The target is a DUF3303 domain-containing protein, with this sequence: MLFIVSWTVMPDKRDIAIGRFLKTGALPPAGVTMKGRWHAVGRVGGFGLAEADDPALLQTWLLEWNDIMHMEVYPALTDEQAAPLLAALAAKR

The starting design is an 89-residue minibinder: MSFEEELRKVMEQQSAMAYRFLRNVLKAVKDRRAARELIRDASEGVEERFEKVYRTIAAKHGAEDSPAARAFKERLKSEVLRSLRALLQ

Co-folded model of the target and the binder:
Amino acid sequence: MLFIVSWTVMPDKRDIAIGRFLKTGALPPAGVTMKGRWHAVGRVGGFGLAEADDPALLQTWLLEWNDIMHMEVYPALTDEQAAPLLAALAAKR
Amino acid sequence: MSFEEELRKVMEQQSAMAYRFLRNVLKAVKDRRAARELIRDASEGVEERFEKVYRTIAAKHGAEDSPAARAFKERLKSEVLRSLRALLQ
Repeated sequence: MLFIVSWTVMPDKRDIAIGRFLKTGALPPAGVTMKGRWHAVGRVGGFGLAEADDPALLQTWLLEWNDIMHMEVYPALTDEQAAPLLAALAAKR
Repeated sequence: MSFEEELRKVMEQQSAMAYRFLRNVLKAVKDRRAARELIRDASEGVEERFEKVYRTIAAKHGAEDSPAARAFKERLKSEVLRSLRALLQ
């Protein structure tokens, strides 16, 4: 299952977040694969694409960080996964 | 998937992620003392993460007390740490 993660470092936590990130690399736990990571222009934060079979594994990782960041998580589909759903809707019309 | 196959897959993926990120950080660091400190800190962080990954995968496969499993993990960890240190060259 794919997840899009958005994070924003809380006010006055910037130095703490940068230090922790440089020291740890924000590596995922076993069972979570980081497929891509983008740093947002204009804020201290970004977006990631993660894959995990169990959302609890992803939550374990996010709990290592949500003391200093506001985070949002969106379950996501690829085009390949969404295509049959959209085709089925089109066939009903 | 066997214990060794799964541990190698996870550690190799995370090692590549850590290496690429640290390399990009070091491009911006001109002070050699600061670069050495970053590599030391990143190496400690990678070690800590590998220990957690090892415990999780070993428990999944019932290999927690296996000397062979520990030796295999230490070999993979040594490869990553060597590659991280090489970034100072």

The site on the target runs from a helical stretch, Phe21 to Thr24, through a loop, Gly25 to Ala30, to strand residues including Thr33 and Met34. Target Trp61 and Glu64 lie nearby in another helix. The binder meets this surface with its helices 1 and 2.

All structures and outcomes here are computed predictions, and no binding has been measured. Each variant is built on and compared with the current lead, the best design so far, which is initially the starting design.

## Variant 1: position 42

The substitution p.Ala42Leu enlarges a helix 2 alanine that only grazes target Leu22 and Lys23. Predicted affinity increases greatly, and this variant becomes the current lead. Leu42 rests against target Thr24, and binder Val46 gains contact with target Leu27. The larger nonpolar side chain probably fills space that alanine leaves open, seating the helix more snugly.

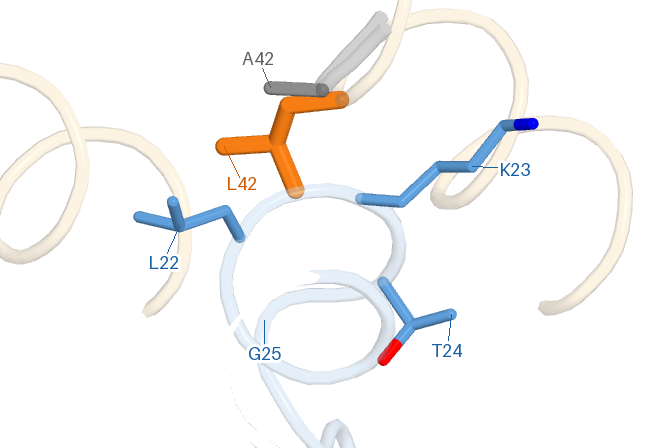
The substitution p.Ala42Leu beside target Leu22 to Gly25, with the old side chain gray, the new one orange and target residues blue. Each close-up shows one of several predicted models, with close polar atoms joined by dashes; some don't hold up in repeat predictions, and the text doesn't count them.

## Variant 2: position 49

Arg49 in binder helix 2 hydrogen-bonds to the backbone of target Leu27, lies against Leu27, Pro28 and Pro29, and forms a salt bridge with target Glu64. Shortening it through p.Arg49Ala is predicted to be strongly deleterious. No reliable binding arrangement emerges, plausibly because a methyl group supplies neither arginine's reach nor its charged, hydrogen-bonding tip.

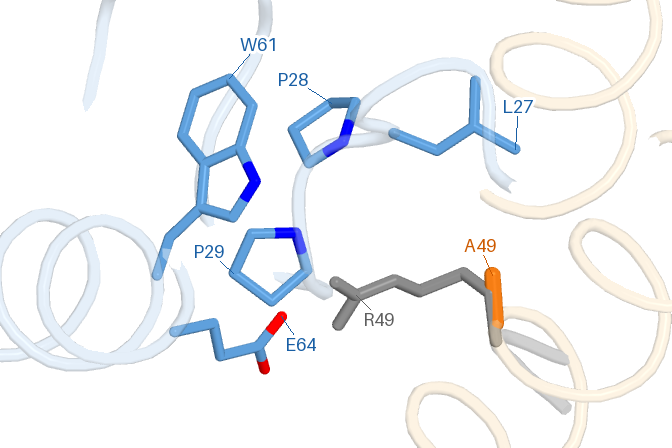
A close-up of p.Arg49Ala with target Leu27, Pro28, Pro29 and Glu64.

## Variant 3: positions 13 and 56

In p.Gln13Trp + p.Thr56Leu, hydrophobic residues replace a helix 1 glutamine that brushes target Thr33 and a helix 2 threonine resting on target Ala30. The pair is expected to reduce affinity sharply, and the binder's placement becomes uncertain. Either larger side chain might crowd the edge of the site, but their effects cannot be separated.

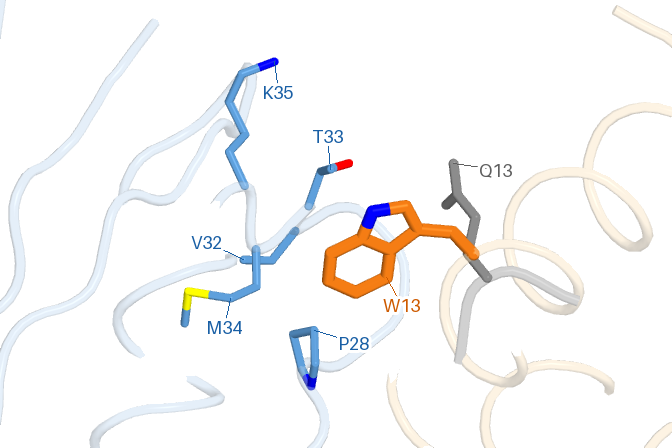
The p.Gln13Trp substitution near target Pro28, Thr33 and Met34.

## Variant 4: positions 42 and 45

The pair p.Leu42Asp + p.Gly45Lys puts charges on helix 2, where Leu42 meets target Thr24 and Gly45 just reaches target Lys23. This variant is predicted to bind far worse, with no dependable model of the complex. Aspartate may be costly to shield from water, while the new lysine may crowd or repel target Lys23. Either could account for the loss.

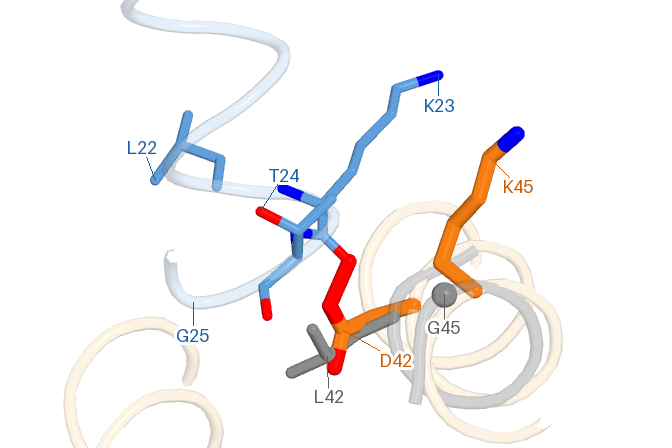
The pair p.Leu42Asp + p.Gly45Lys facing target Leu22 to Gly25.

## Variant 5: position 49

With p.Arg49Lys, the binder keeps a positive charge where arginine spans target Leu27 to Pro29 and pairs with Glu64. Predicted affinity decreases steeply. Lysine retains the backbone hydrogen bond, the Leu27 packing and the salt bridge, but no longer lies against the prolines. This suggests that charge is not enough, and that arginine's broad, flat guanidinium group also matters for its shape.

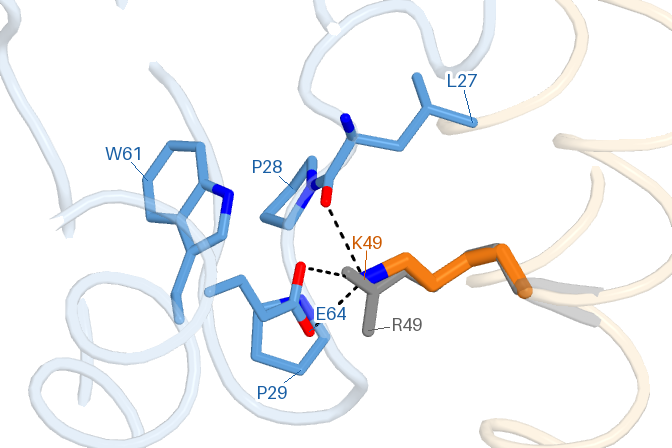
A view of p.Arg49Lys with target Leu27, Pro28, Pro29 and Glu64.

## Variant 6: position 45

The substitution p.Gly45Leu adds a side chain where helix 2 only skims target Lys23. It is expected to hurt badly, and the binder cannot be placed with confidence. Leucine normally suits a helix better than glycine does, so lack of room is the likelier explanation. Crowding would also fit the earlier variant with lysine here.

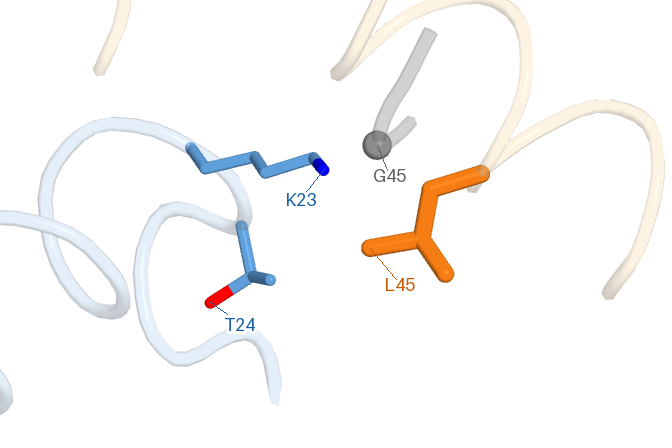
The p.Gly45Leu substitution beside target Lys23 and Thr24.

## Variant 7: position 41

In the current lead, Asp41 of helix 2 has only marginal contact with target Lys23. Removing its charge through p.Asp41Thr is predicted to be neutral, and aspartate stays. Threonine settles against Lys23, so a negative charge seems dispensable here despite the neighboring lysine.

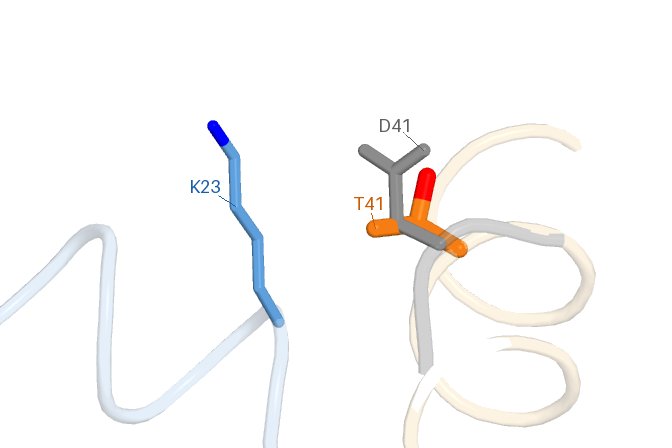
A close-up of p.Asp41Thr with target Lys23.

## Variant 8: position 21

The substitution p.Phe21Leu replaces a ring on binder helix 1 that contacts the target's own Phe21, along with Leu22 and Gly25. It is expected to enhance affinity and joins Leu42 in the current lead. Leucine keeps target Phe21 and Gly25 but gives up Leu22, while binder Arg49 loses touch with target Pro29. These losses do not explain the gain, although a smaller hydrophobic group may fit with less strain.

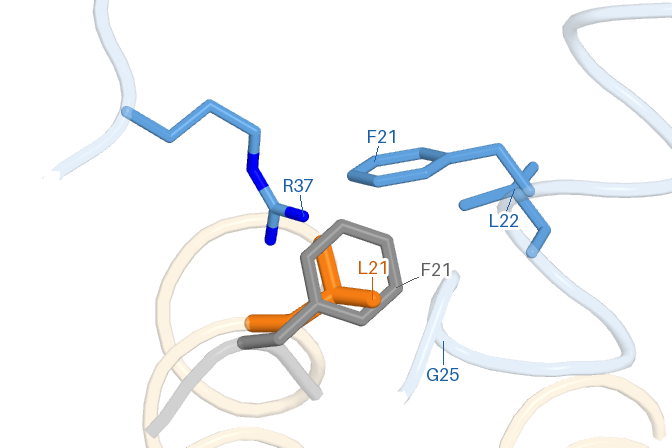
Binder p.Phe21Leu with target Phe21, Leu22, Gly25 and Arg37.

## Variant 9: position 46

Val46 in helix 2 sits against target Leu27, and p.Val46Ile extends it by a single carbon. The variant is predicted to bind much worse. Isoleucine still meets Leu27, so the contacts offer no explanation. One possibility is that the space is too tight for even a small addition.

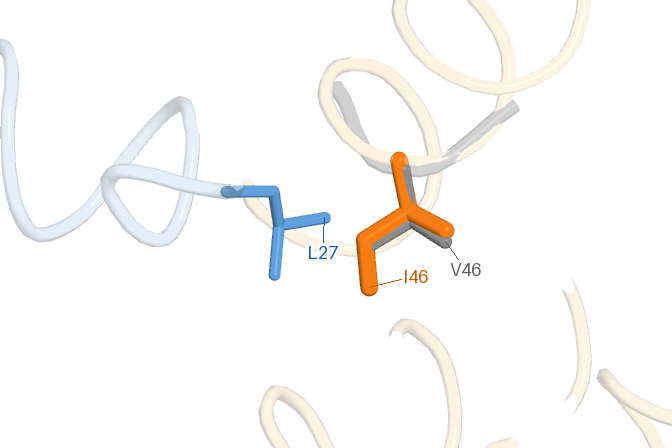
The p.Val46Ile substitution next to target Leu27.

## Variant 10: position 46

Through p.Val46Lys, the same valine beside target Leu27 becomes long and charged. A large decrease in affinity is predicted, and the binding geometry is left unresolved. Like isoleucine, lysine may exceed the available space, with the added cost of bringing a charge into nonpolar surroundings.

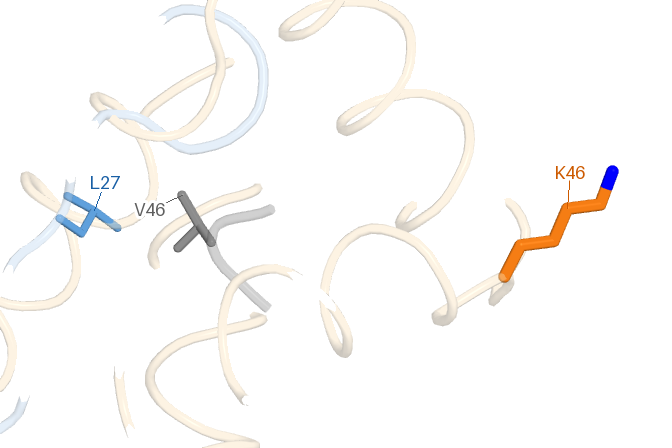
The p.Val46Lys variant laid onto the earlier design's pose, with target Leu27.

## Variant 11: position 25

The substitution p.Val25Ala trims a helix 1 valine that leans on target Leu22. Predicted affinity is essentially unchanged, and the current lead keeps valine. Alanine has no persistent target contact, while binder Arg49 regains target Pro29. The valine contact may contribute little, or the two changes in packing may offset each other.

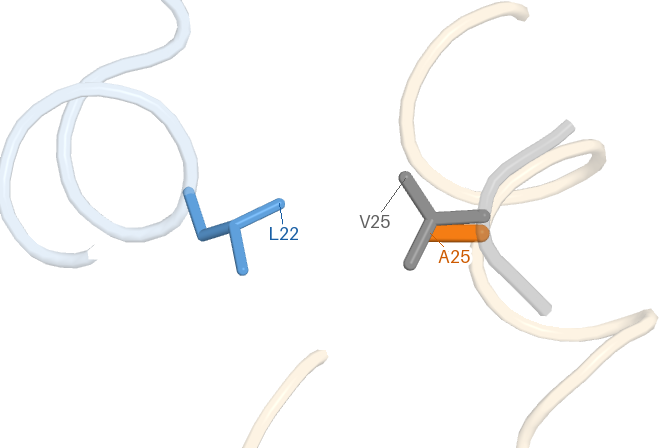
A view of p.Val25Ala with target Leu22.

## Variant 12: positions 38 and 42

The pair p.Leu38Ala + p.Leu42Arg replaces helix 2 leucines that cover target Leu22 and Thr24, respectively. Together they are predicted to be highly deleterious, yielding no trustworthy arrangement of the complex. Alanine presumably leaves a gap and arginine brings charge into a packed region, but this variant alone cannot divide the loss between them.

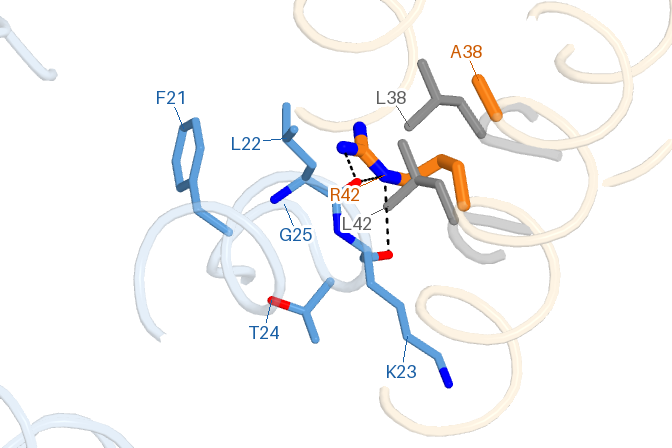
The pair p.Leu38Ala + p.Leu42Arg opposite target Phe21 to Gly25.

## Variant 13: position 42

With p.Leu42Pro, proline takes the place of the leucine lying on target Thr24. This is expected to reduce affinity severely, and no convincing placement is found. Proline lacks the backbone amide hydrogen that a regular helix needs, so it probably distorts helix 2 as well as removing leucine's packing.

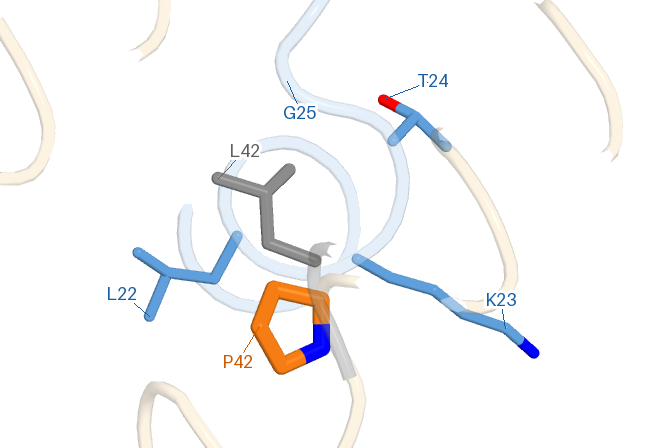
The p.Leu42Pro substitution beside target Leu22 to Gly25.

## Variant 14: position 12

Glu12 in helix 1 has no lasting contact with the target, and p.Glu12Asp shortens it while preserving its charge. The predicted effect is neutral, so the substitution is not kept. Aspartate also stays clear of the target, which likely explains why length matters little.

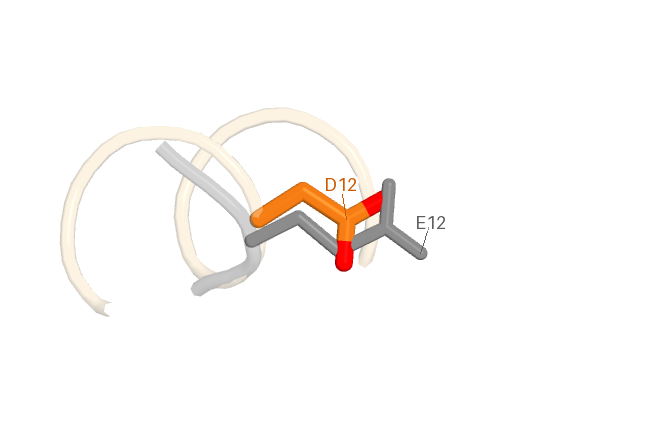
A close-up of p.Glu12Asp, with no target residue near enough to draw.

## Variant 15: positions 40 and 47

In p.Arg40Glu + p.Glu47Ala, one charge is reversed and another removed, at helix 2 positions that do not consistently touch the target. The variant is predicted to bind about as well as the current lead, which stands. Neither new residue engages the target, and binder Val53 loses contact with target Ala30. That contact appears to be a minor one.

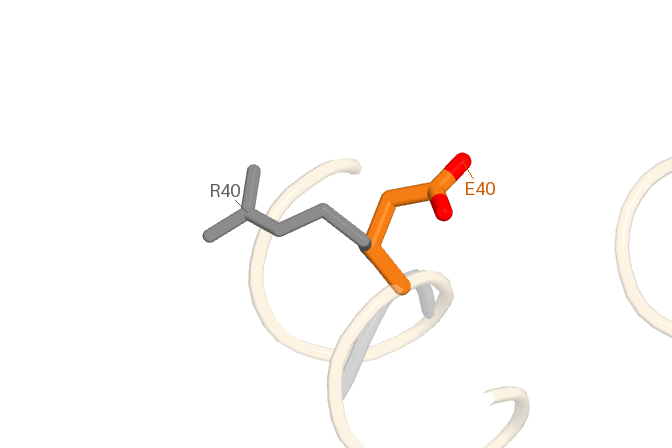
The p.Arg40Glu substitution, with no target residue close enough to show.

## Variant 16: position 42

Here p.Leu42Arg is made alone, replacing the leucine against target Thr24 while binder Leu38 remains. Predicted affinity decreases drastically, and the binder has no well-defined position. Arginine is therefore sufficient for a loss like that of variant 12, leaving the effect of p.Leu38Ala unknown. A long, charged side chain seems poorly suited to this packing site.

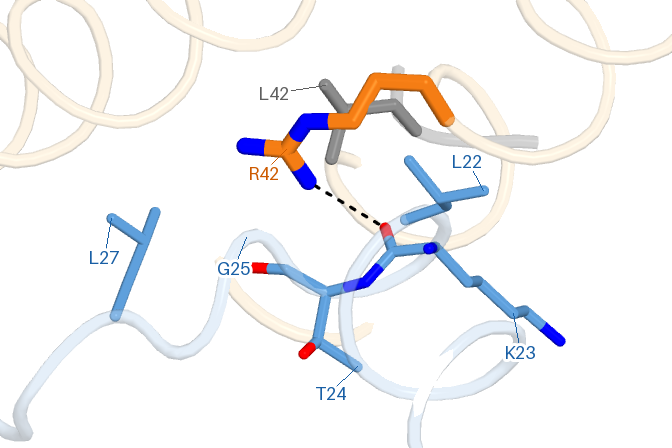
A view of p.Leu42Arg with target Leu22 to Gly25 and Leu27.

## Variant 17: position 9

The substitution p.Lys9Arg exchanges positive residues at a helix 1 position with no stable target contact. It is expected neither to help nor to hurt, and lysine is retained. Arginine just reaches target Thr33, probably too lightly to matter.

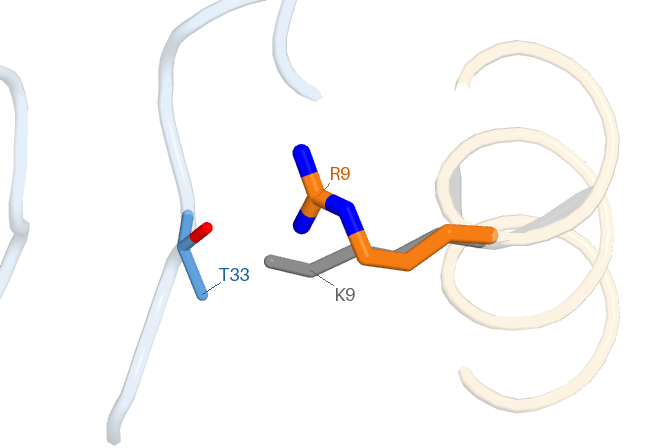
The p.Lys9Arg substitution near target Thr33.

## Variant 18: positions 14 and 15

The pair p.Gln14Asn + p.Ser15Gly shortens neighbors in helix 1. Gln14 touches target Leu27 and hydrogen-bonds to the backbone of target Pro28, whereas Ser15 has no regular partner on the target. The combination is predicted to be beneficial, and both substitutions enter the current lead.

Asn14 preserves those interactions and adds packing against Pro28, while Gly15 stays out of contact. Binder Arg49 recovers target Pro29, and binder Val46 loses target Leu27. The shorter amide may let the target loop sit closer, but glycine could also adjust the helix, so neither earns sole credit.

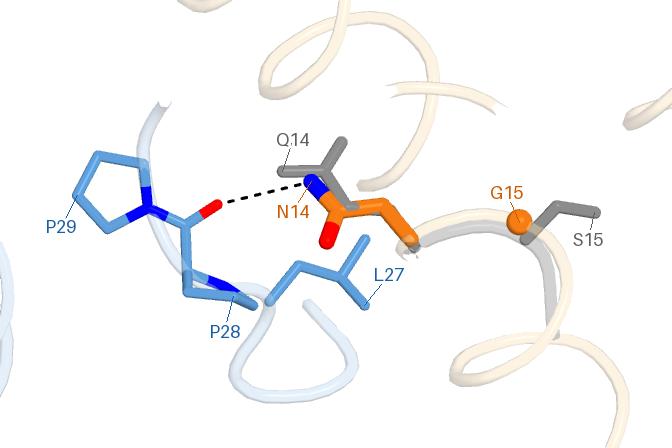
The pair p.Gln14Asn + p.Ser15Gly with target Leu27, Pro28 and Pro29.

## Variant 19: positions 14 and 38

In p.Asn14Gln + p.Leu38Tyr, glutamine returns where asparagine meets target Leu27 and Pro28, and tyrosine replaces the helix 2 leucine on target Leu22. The variant is predicted to bind worse and is not carried forward. Gln14 keeps Leu27 and the hydrogen bond but loses packing against Pro28. Tyr38 contacts Leu22 and hydrogen-bonds to its backbone, while binder Leu42 loses target Thr24. Lost packing may outweigh the new hydrogen bond, though either substitution could be responsible.

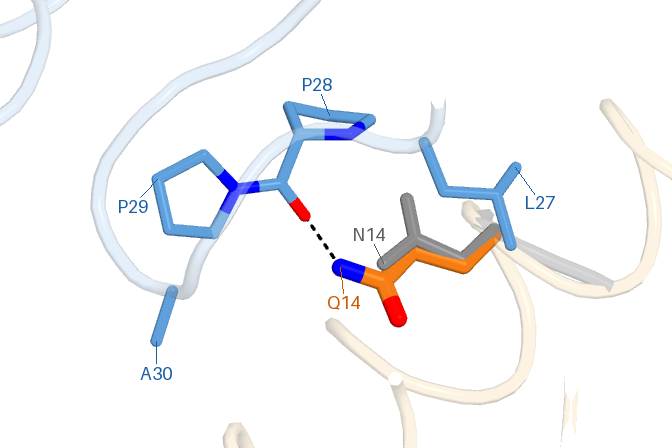
The p.Asn14Gln substitution beside target Leu27 to Ala30.

## The final design and what the target favors

The best design overall is variant 18, which carries p.Gln14Asn + p.Ser15Gly + p.Phe21Leu + p.Ala42Leu relative to the start. It is predicted to bind far better than the starting design, and its interface is modelled with confidence.

Its sequence is: MSFEEELRKVMEQNGAMAYRLLRNVLKAVKDRRAARELIRDLSEGVEERFEKVYRTIAAKHGAEDSPAARAFKERLKSEVLRSLRALLQ

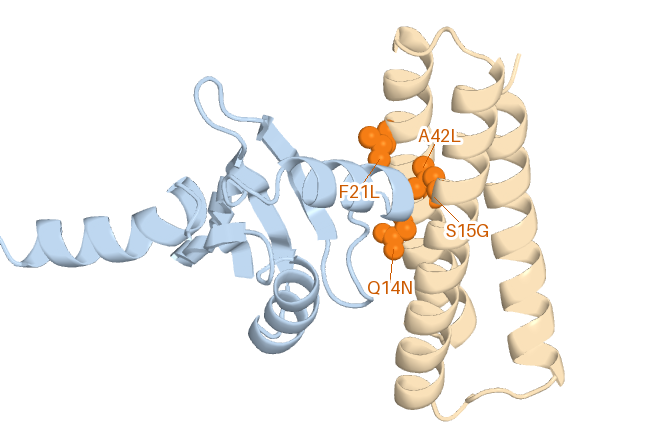
The whole final complex, with the target pale blue, the binder pale orange and side chains that differ from the start as orange spheres.

The predictions favor a binder that covers the target's Leu27 to Ala30 loop while hydrogen-bonding to its backbone. Binder Arg49 does both and also pairs with target Glu64, a role that lysine does not fully reproduce. From helix 1, Asn14 bonds to the loop and is favored together with Gly15. Binder Met17 and Ala18 lie against target Leu27, and binder Thr56 and Ile57 against target Ala30, although none of these is tested alone.

Against the target's Phe21 to Thr24 helix, the predictions favor medium-sized aliphatic side chains: leucine at binder position 42 above all, and leucine over phenylalanine at 21. Binder Leu38 covers target Leu22, but its separate contribution is unresolved. Positions 45 and 46 do best with glycine and valine among the residues tried, while 9, 12, 25, 40, 41 and 47 tolerate the substitutions made there.

The predictions argue against replacing Arg49, placing charge or proline at 42, adding bulk at 45 or 46, and combining large hydrophobic residues at 13 and 56. Close fit appears to matter most, and even a conservative substitution near the target loop can carry a large predicted cost.